# Reshaping a minibinder for a gene transfer agent family protein

The target was a gene transfer agent family protein from the Rhizobium/Agrobacterium group: MTAQPFALIDADFADGTYKFGLTWPLATEWERSTDRSLYATLINIMRTGVAALNDTRELVRLGLIGGGMAPTDALRMVRTNVEERPAAENFGLVVKIVDAFFHGKGVPDADGDEPTDG

The starting design was a 91-residue minibinder: SREEAIRLLREVLSRIREGKGAEGESERSIDDYAYIYIRLFIRLLEKYGDPDELSRMLERLLERHGEDDPPDFADLFDVLEEYRRRMRRRR

In silico complex, binder last:
């Protein structure tokens, strides 16, 4: 059985592009430890444009772990690239990670897809 | 039409980007939010299917905001929630 996140995304972070994804265990661990709904948190961030500082760090960290980064490396990455930089740089990233978990990464299609014969 | 609703959404997002750029906000974060809002509105249109109502709501948002008062993501969120509320209450 493979414990891969079903909605891996590539996103700009720190000095490059990194893989992010939440798994069900990671998402439920976050909800258990915070005693809050992850989906409600996503909606609140979208409404206000702001994420709580701990939510920002933790969801980026967990996203990196679900994307395949070793936990100790993920911790180092968020220390140097979230805690030591302006927090607002990562609010949108948090939304992308959490949205992919709930809705899949599917192609955002403002131009519309036409059904094909295939 | 769905295409018209998305065009209006992109116009609102362009206006938001202009306002956020003037405030010094990170372009990456603005791009990430814009991407997510497009995805959310497309999913709502697929679920409820009334792009003309959404277009009217977005047009009204644009009309309320001049160049010195650009819209913000909170304004888009209000449109999203109002559209959902109207569609959930229909027959």
């Amino acid at each position: 059985m493979t414990a891969q996140p079903f909605a891996l995304i590539d996103a700009d972070f720190a000095d490059g592009t990194y893989k992010f994804g939440l798994t069900w265990p990671l998402a439920t661990e976050w909800e258990r430890s915070t005693d809050r709904s992850l989906y409600a948190t996503l909606i609140n961030i979208m409404r206000t444009g702001v994420a709580a500082l701990n939510d920002t760090r933790e969801l980026v960290r967990l996203g990196l772990i679900g994307g395949g980064m070793a936990p100790t490396d993920a911790l180092r990455m968020v220390r140097t690239n979230v805690e030591e930089r302006p927090a607002a740089e990562n609010f949108g990233l948090v939304v992308k990670i959490v949205d992919a978990f709930f809705h899949g990464k599917g192609v955002p299609d403002a131009d519309g897809d036409e059904p094909t014969d295939g | 039409s769905r295409e018209e609703a998305i065009r209006l959404l992109r116009e609102v997002l362009s206006r938001i980007r202009e306002g956020k750029g003037a405030e010094g906000e990170s372009e990456r974060s603005i791009d990430d939010y814009a991407y997510i809002y497009i995805r959310l509105f497309i999913r709502l249109l697929e679920k409820y299917g009334d792009p003309d109502e959404l277009s009217r709501m977005l047009e009204r948002l644009l009309e309320r905001h001049g160049e010195d008062d650009p819209p913000d993501f909170a304004d888009l969120f209000d449109v999203l929630e109002e559209y959902r509320r109207r569609m959930r209450r229909r027959r």

The site on the target combined a hydrophobic patch, including Ile45, Met46, Phe91 and Val95, with charged neighbours such as Arg47, Glu89, Lys96 and Asp99. The binder laid helix 2 across this surface, with support from Phe77 on helix 4. All structures and binding outcomes here were computed, and none was tested by experiment.

Each mutant carried swaps in the current lead, meaning the best binder so far.

## 1. Swaps at Arg2, Arg28 and Ile36

This mutant had serine in place of Arg2, glutamine in place of Arg28 and leucine in place of Ile36. Arg2 had no stable target contact, Arg28 hydrogen-bonded to target Glu89 and Asn90, and Ile36 lay against target Met46, Val95, Lys96 and Asp99.

The swaps yielded a looser predicted binder, with no reliable placement on the target. Lost hydrogen bonds or leucine's different branching may have been responsible.

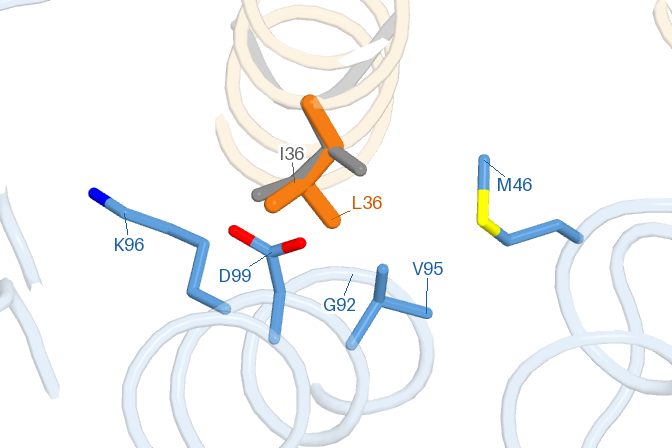
Leucine (orange) in place of Ile36 (gray), overlaid on the earlier pose, with target Met46, Val95, Lys96 and Asp99 (blue). These views use one predicted model apiece and draw its polar contacts as dashes; the discussion ignores those that don't recur across predictions.

## 2. Swaps at Arg39 and Phe73

Glutamate went in place of Arg39 and alanine in place of Phe73. Arg39 formed a salt bridge with target Asp99 and hydrogen-bonded to the target backbone from Gly104 to Gly106; Phe73 grazed target Met46.

The binder bearing both underperformed the current lead in prediction, and its pose was uncertain. Glutamate near target Asp99 plausibly turned attraction into repulsion, though losing the aromatic ring could also have mattered.

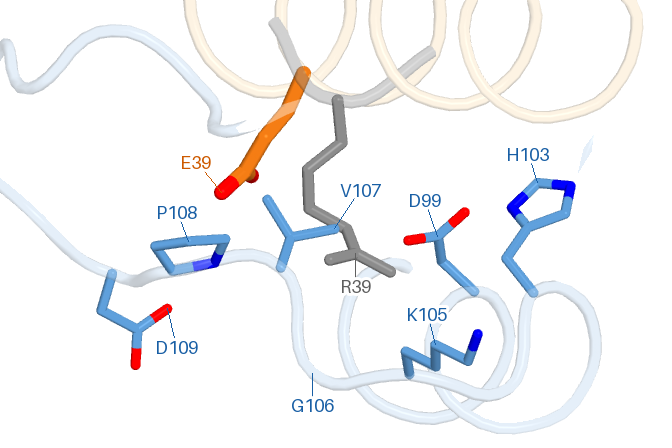
Glutamate in place of Arg39, with target Asp99, His103, Lys105 and Gly106.

## 3. Swaps at Asp32, Tyr33 and Arg39

Phenylalanine stood in place of both Asp32 and Tyr33, and serine in place of Arg39, the partner of target Asp99. Asp32 paired with target Lys96, while Tyr33 covered the hydrophobic patch and hydrogen-bonded to target Gly49.

With these swaps, the binder was predicted to hold the target about as firmly, and the lead was unchanged. In a shifted pose, Phe32 met target Ala11, Gly92, Leu93 and Lys96, and binder Ala74 gained a backbone hydrogen bond to target Arg47. These gains may have offset the hydrogen bonds lost at binder positions 28, 33 and 39.

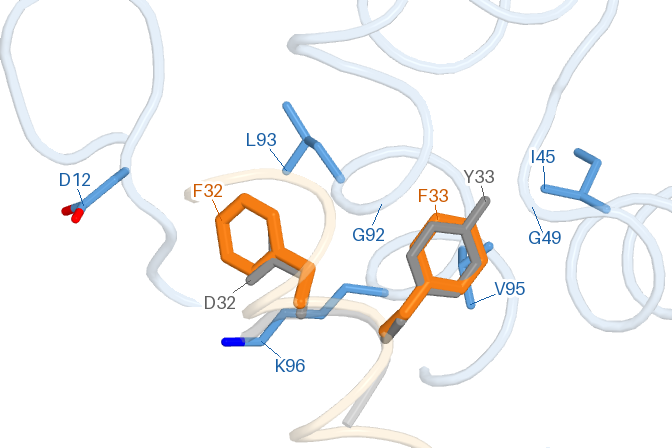
Phenylalanine in place of Asp32 and Tyr33, with target Ile45, Gly49, Leu93 and Lys96.

## 4. Swaps at Arg10, Arg39 and Ile42

The swaps were methionine in place of Arg10, tyrosine in place of Arg39 and histidine in place of Ile42. Only Arg39 had steadily engaged the target, at Asp99 and the following loop.

The mutant was predicted to lower affinity and could not be placed reliably. Since serine had been tolerated at position 39, tyrosine's bulk or the accompanying swaps were likelier causes than that arginine's loss alone.

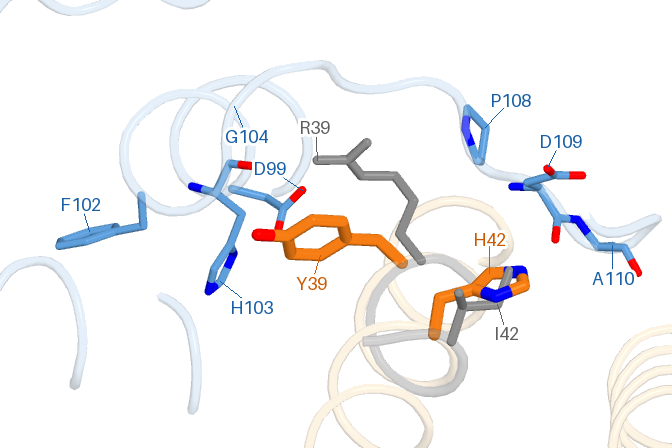
Tyrosine in place of Arg39 and histidine in place of Ile42, overlaid on the earlier pose, with target Asp99, His103 and Pro108.

## 5. Swaps at Arg28 and Arg39

Asparagine went in place of Arg28, which bonded to target Glu89 and Asn90, and aspartate in place of Arg39, which paired with target Asp99.

The pair yielded a looser binder in the model, without a well-defined pose. As in mutant 2, an acid near target Asp99 was suspect, although the shorter side chain at position 28 may also have contributed.

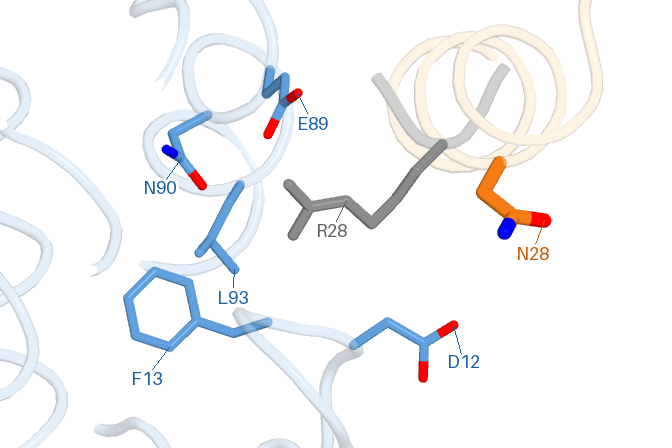
Asparagine in place of Arg28, overlaid on the earlier pose, with target Asp12, Glu89 and Asn90.

## 6. Swaps at Arg10 and Asp32

This mutant combined methionine in place of Arg10, which had no regular target partner, with glutamate in place of Asp32, which touched target Gly92 and Lys96.

It was computed to underperform the current lead, and no dependable pose emerged. Glutamate preserved the charge, so its extra length may have fitted poorly, or the helix 1 swap may have disturbed the binder itself.

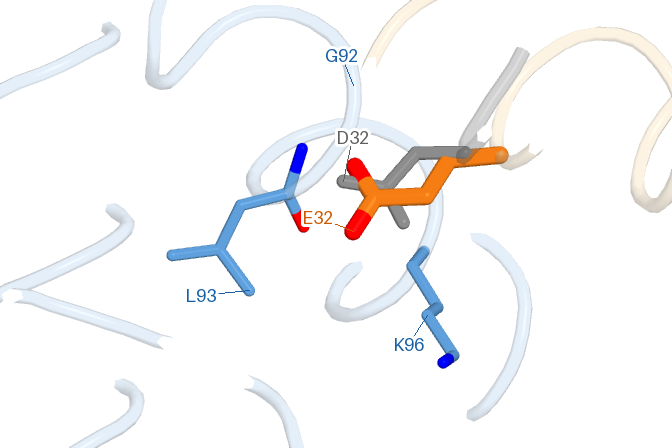
Glutamate in place of Asp32, with target Gly92, Leu93 and Lys96.

## 7. Swaps at Phe73, Ala74 and Phe77

Helix 4 received tyrosine in place of Phe73, glutamate in place of Ala74 and histidine in place of Phe77. Phe73 and Ala74 brushed target Met46 and Arg47 respectively, whereas Phe77 rested on both and on target Ile43.

With these swaps, the modelled binder held the target less firmly, and its position was unresolved. Polar histidine may have been a poor substitute for phenylalanine against this largely nonpolar surface.

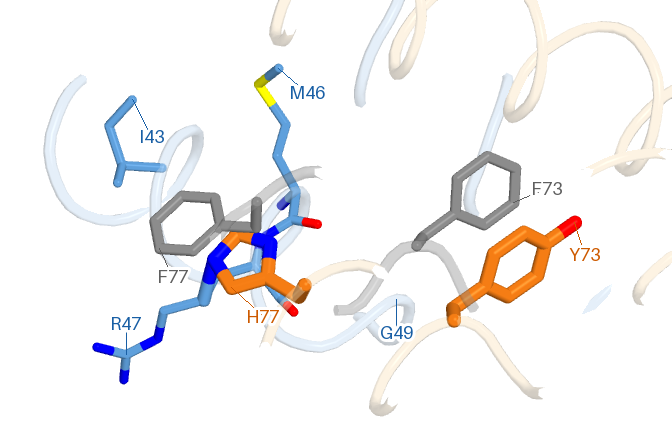
Histidine in place of Phe77 and tyrosine in place of Phe73, with target Ile43, Met46, Arg47 and Gly49.

## 8. Swaps at Ile42, Glu46 and Phe73

Leucine went in place of Ile42, arginine in place of Glu46 and tyrosine in place of Phe73. The first two positions lacked lasting target contacts, and Phe73 only skimmed target Met46.

The mutant was predicted to enhance affinity greatly and became the current lead. Leu42 reached target Pro108, Arg46 grazed target Thr116, and Tyr73 met target Gly49. Binder Ala74 also settled against target Arg47 with a backbone hydrogen bond. The gain probably came from broadening the interface on both flanks, perhaps helped by a positive charge near the target's acidic tail.

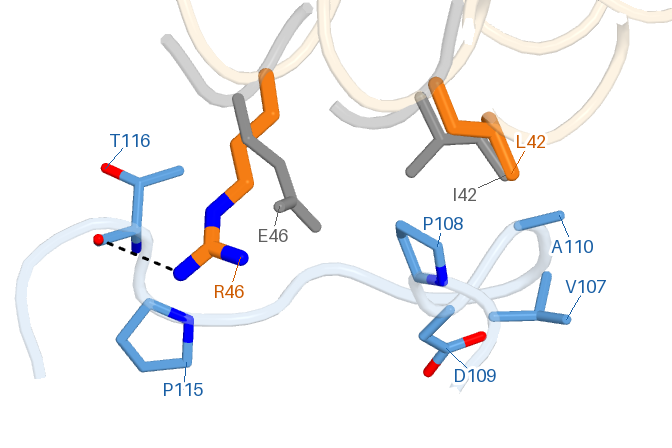
Arginine in place of Glu46 and leucine in place of Ile42, with target Pro108, Asp109, Pro115 and Thr116.

## 9. Swaps at Tyr35 and Ala74

Methionine stood in place of Tyr35, which leaned on target Lys96, and glutamate in place of Ala74, which adjoined target Arg47.

The swaps yielded a looser predicted binder. Glu74 kept alanine's contacts and added a salt bridge to target Arg47, but Met35 made no consistent contact. The new charge pair apparently did not repay the loss of a ring against the lysine.

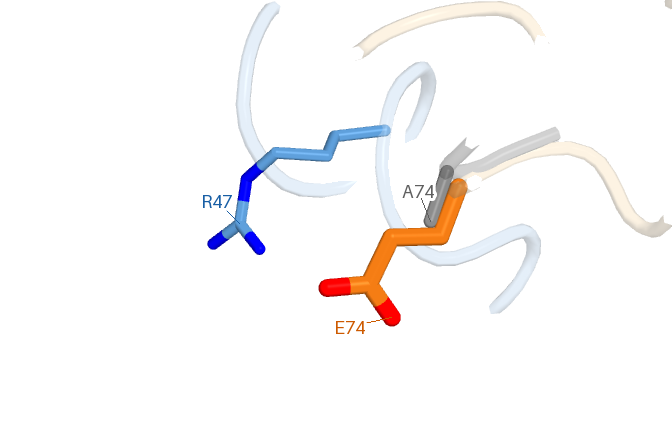
Glutamate in place of Ala74, with target Arg47.

## 10. Swaps at Tyr37 and Phe77

Methionine went in place of Tyr37 and glutamine in place of Phe77. Both rings pressed against target Met46, and Tyr37 also hydrogen-bonded to its backbone.

The binder bearing these swaps fell far below the current lead in prediction and had no trustworthy pose. Removing two rings probably left target Met46 poorly covered, though their separate roles were unresolved.

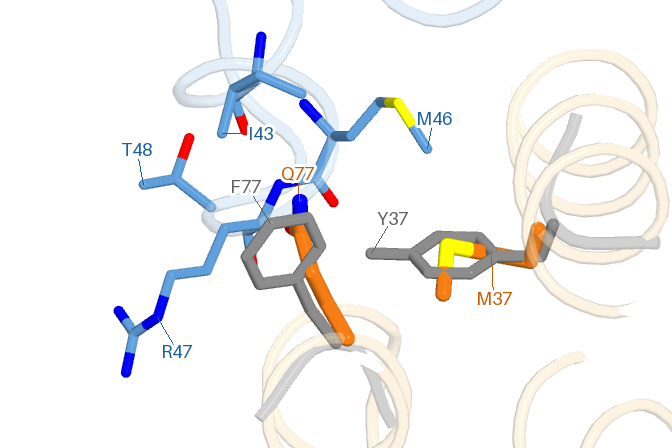
Glutamine in place of Phe77 and methionine in place of Tyr37, overlaid on the earlier pose, with target Ile43, Met46 and Arg47.

## 11. Swaps at Ile36 and Leu45

This mutant had valine in place of Ile36, which contacted target Met46, Val95, Lys96 and Asp99, and isoleucine in place of Leu45, which had no stable target contact.

With both, the binder was expected to hold the target much more firmly, and it became the current lead. Val36 kept the same partners, Ile45 gained none, and binder Leu40 loosened against target Met46, so contacts did not explain the gain. The smaller valine may have seated the helix better, consistent with leucine's showing in mutant 1, but neither swap was tested alone.

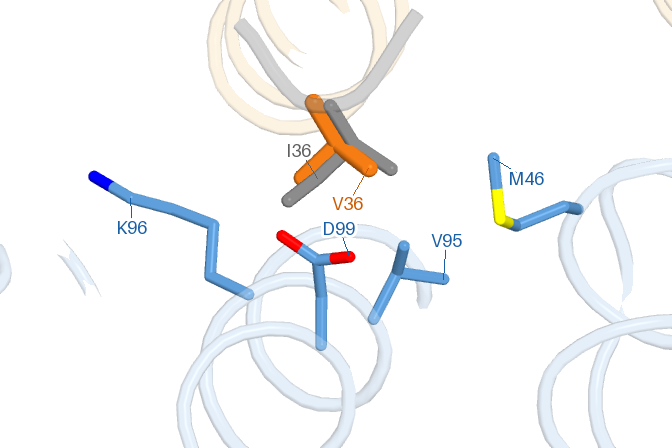
Valine in place of Ile36, with target Met46, Val95, Lys96 and Asp99.

## 12. Swaps at Ser29 and Arg46

Tyrosine went in place of Ser29, which hydrogen-bonded to the backbone of target Ala88 and Gly92, and tryptophan in place of Arg46, which brushed target Pro108 and Asp109.

The mutant was predicted to lower affinity sharply. Tyr29 reached target Gly49 and Phe91, and Trp46 spread along the target's tail, but serine's hydrogen bonds vanished and binder Ser26 left target Glu89. A large ring probably disrupted the close approach that serine had allowed.

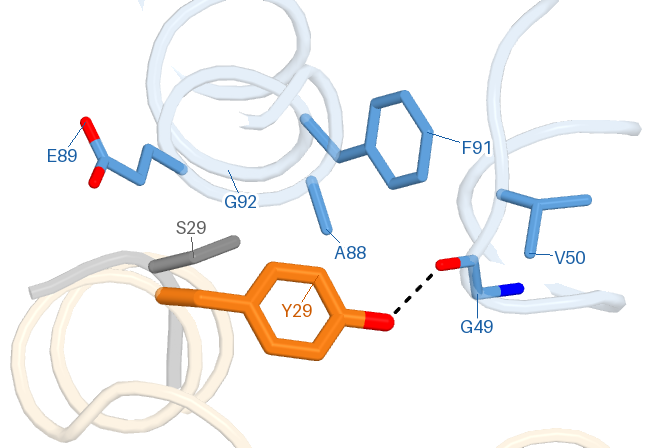
Tyrosine in place of Ser29, with target Gly49, Ala88, Phe91 and Gly92.

## 13. Swaps at Glu4 and Tyr33

Arginine stood in place of Glu4, which had no regular target partner, and phenylalanine in place of Tyr33. In the current lead, Tyr33 covered the hydrophobic patch and hydrogen-bonded to the backbone of target Ile45 and Gly49.

The swaps yielded a tighter predicted binder, and both were carried forward. Phe33 retained the packing without the hydrogen bonds, suggesting that the hydroxyl had not repaid the cost of burial. Arg4 made no lasting contact but might have helped through overall charge.

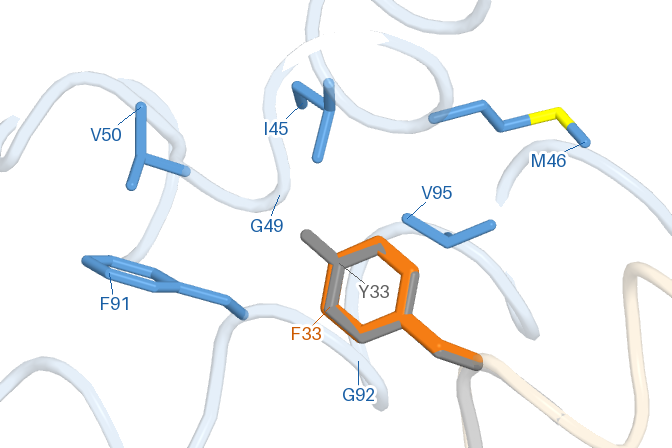
Phenylalanine in place of Tyr33, with target Ile45, Gly49, Phe91 and Val95.

## 14. Swaps at Leu40 and Leu80

Methionine went in place of Leu40, which lightly touched target Met46, and lysine in place of Leu80, which lacked a steady partner on the target.

The modelled binder performed like the current lead, and neither swap was kept. Met40 lay more fully against target Met46, apparently to little effect, while Lys80 remained unengaged.

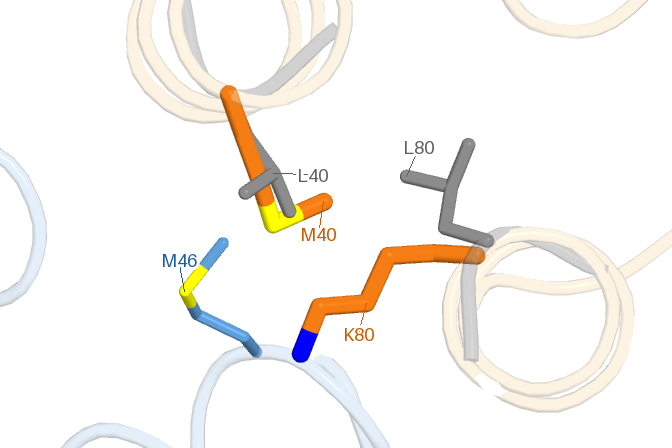
Methionine in place of Leu40 and lysine in place of Leu80, with target Met46.

## 15. Swaps at Phe33 and Leu42

The swaps were tryptophan in place of Phe33, on the hydrophobic patch, and isoleucine in place of Leu42, which by then rested on target Pro115.

With these, the binder was predicted to hold the target less firmly. Trp33 added target Met46 and Ile42 met target Pro108, but binder Ser26, Ser29 and Asp32 lost interactions. The larger ring may have displaced that end of helix 2.

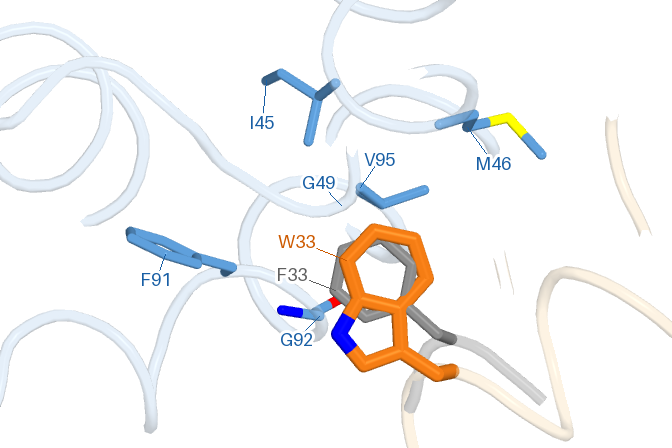
Tryptophan in place of Phe33, with target Ile45, Met46, Phe91 and Val95.

## 16. Swaps at Glu25 and Leu40

Arginine went in place of Glu25, a loop residue that grazed target Ala88, and methionine in place of Leu40, beside target Met46.

The mutant was predicted to preserve affinity and was not adopted. Arg25 hydrogen-bonded to target Gly49, and Met40 and Phe33 pressed on target Met46. Binder Ala74 lost its packing against target Arg47, possibly cancelling these gains.

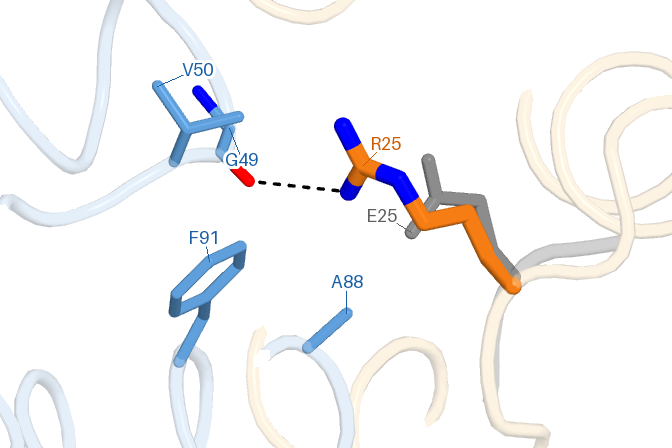
Arginine in place of Glu25, with target Gly49, Val50, Ala88 and Phe91.

## What the target wants from a binder

The best design was mutant 13, predicted to bind far better than the start: SRERAIRLLREVLSRIREGKGAEGESERSIDDFAYVYIRLFLRLIRKYGDPDELSRMLERLLERHGEDDPPDYADLFDVLEEYRRRMRRRR

It carried the new residues Arg4, Phe33, Val36, Leu42, Ile45, Arg46 and Tyr73.

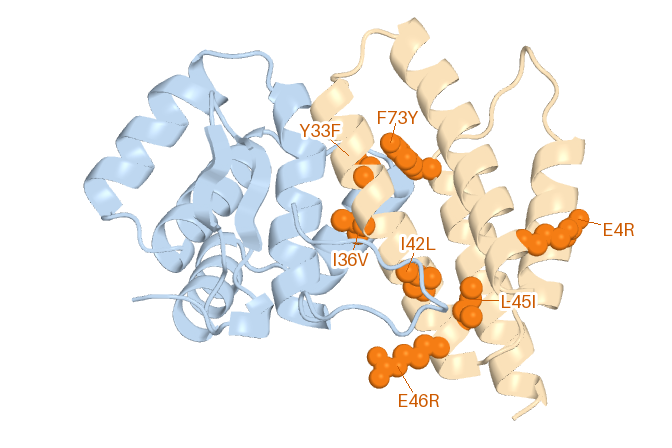
The final complex, with the target pale blue, the binder pale orange and the changed side chains as orange spheres.

The predictions favored a closely fitted hydrophobic centre on the binder: Phe33 on the patch, compact Val36 beside it, and aromatic Tyr37 and Phe77 around target Met46. Nearby, they favored small Ser29 and hydrogen-bonding Arg28 against the target helix, with Asp32 and Tyr35 at target Lys96. Binder Arg39, Arg43 and Arg46 suited the stretch from target Asp99 to Asp109, while Leu42, Tyr73 and Ala74 extended the binder's footprint.

They disfavored mutants with acids at binder position 39, tyrosine at 29, tryptophan at 33, polar residues at 77, or a lost ring at 35 or 37. Because swaps always came in groups, these preferences remained inferences. Overall, predicted binding benefited from extending the edges while preserving the central fit, and extra contacts alone did not ensure a gain.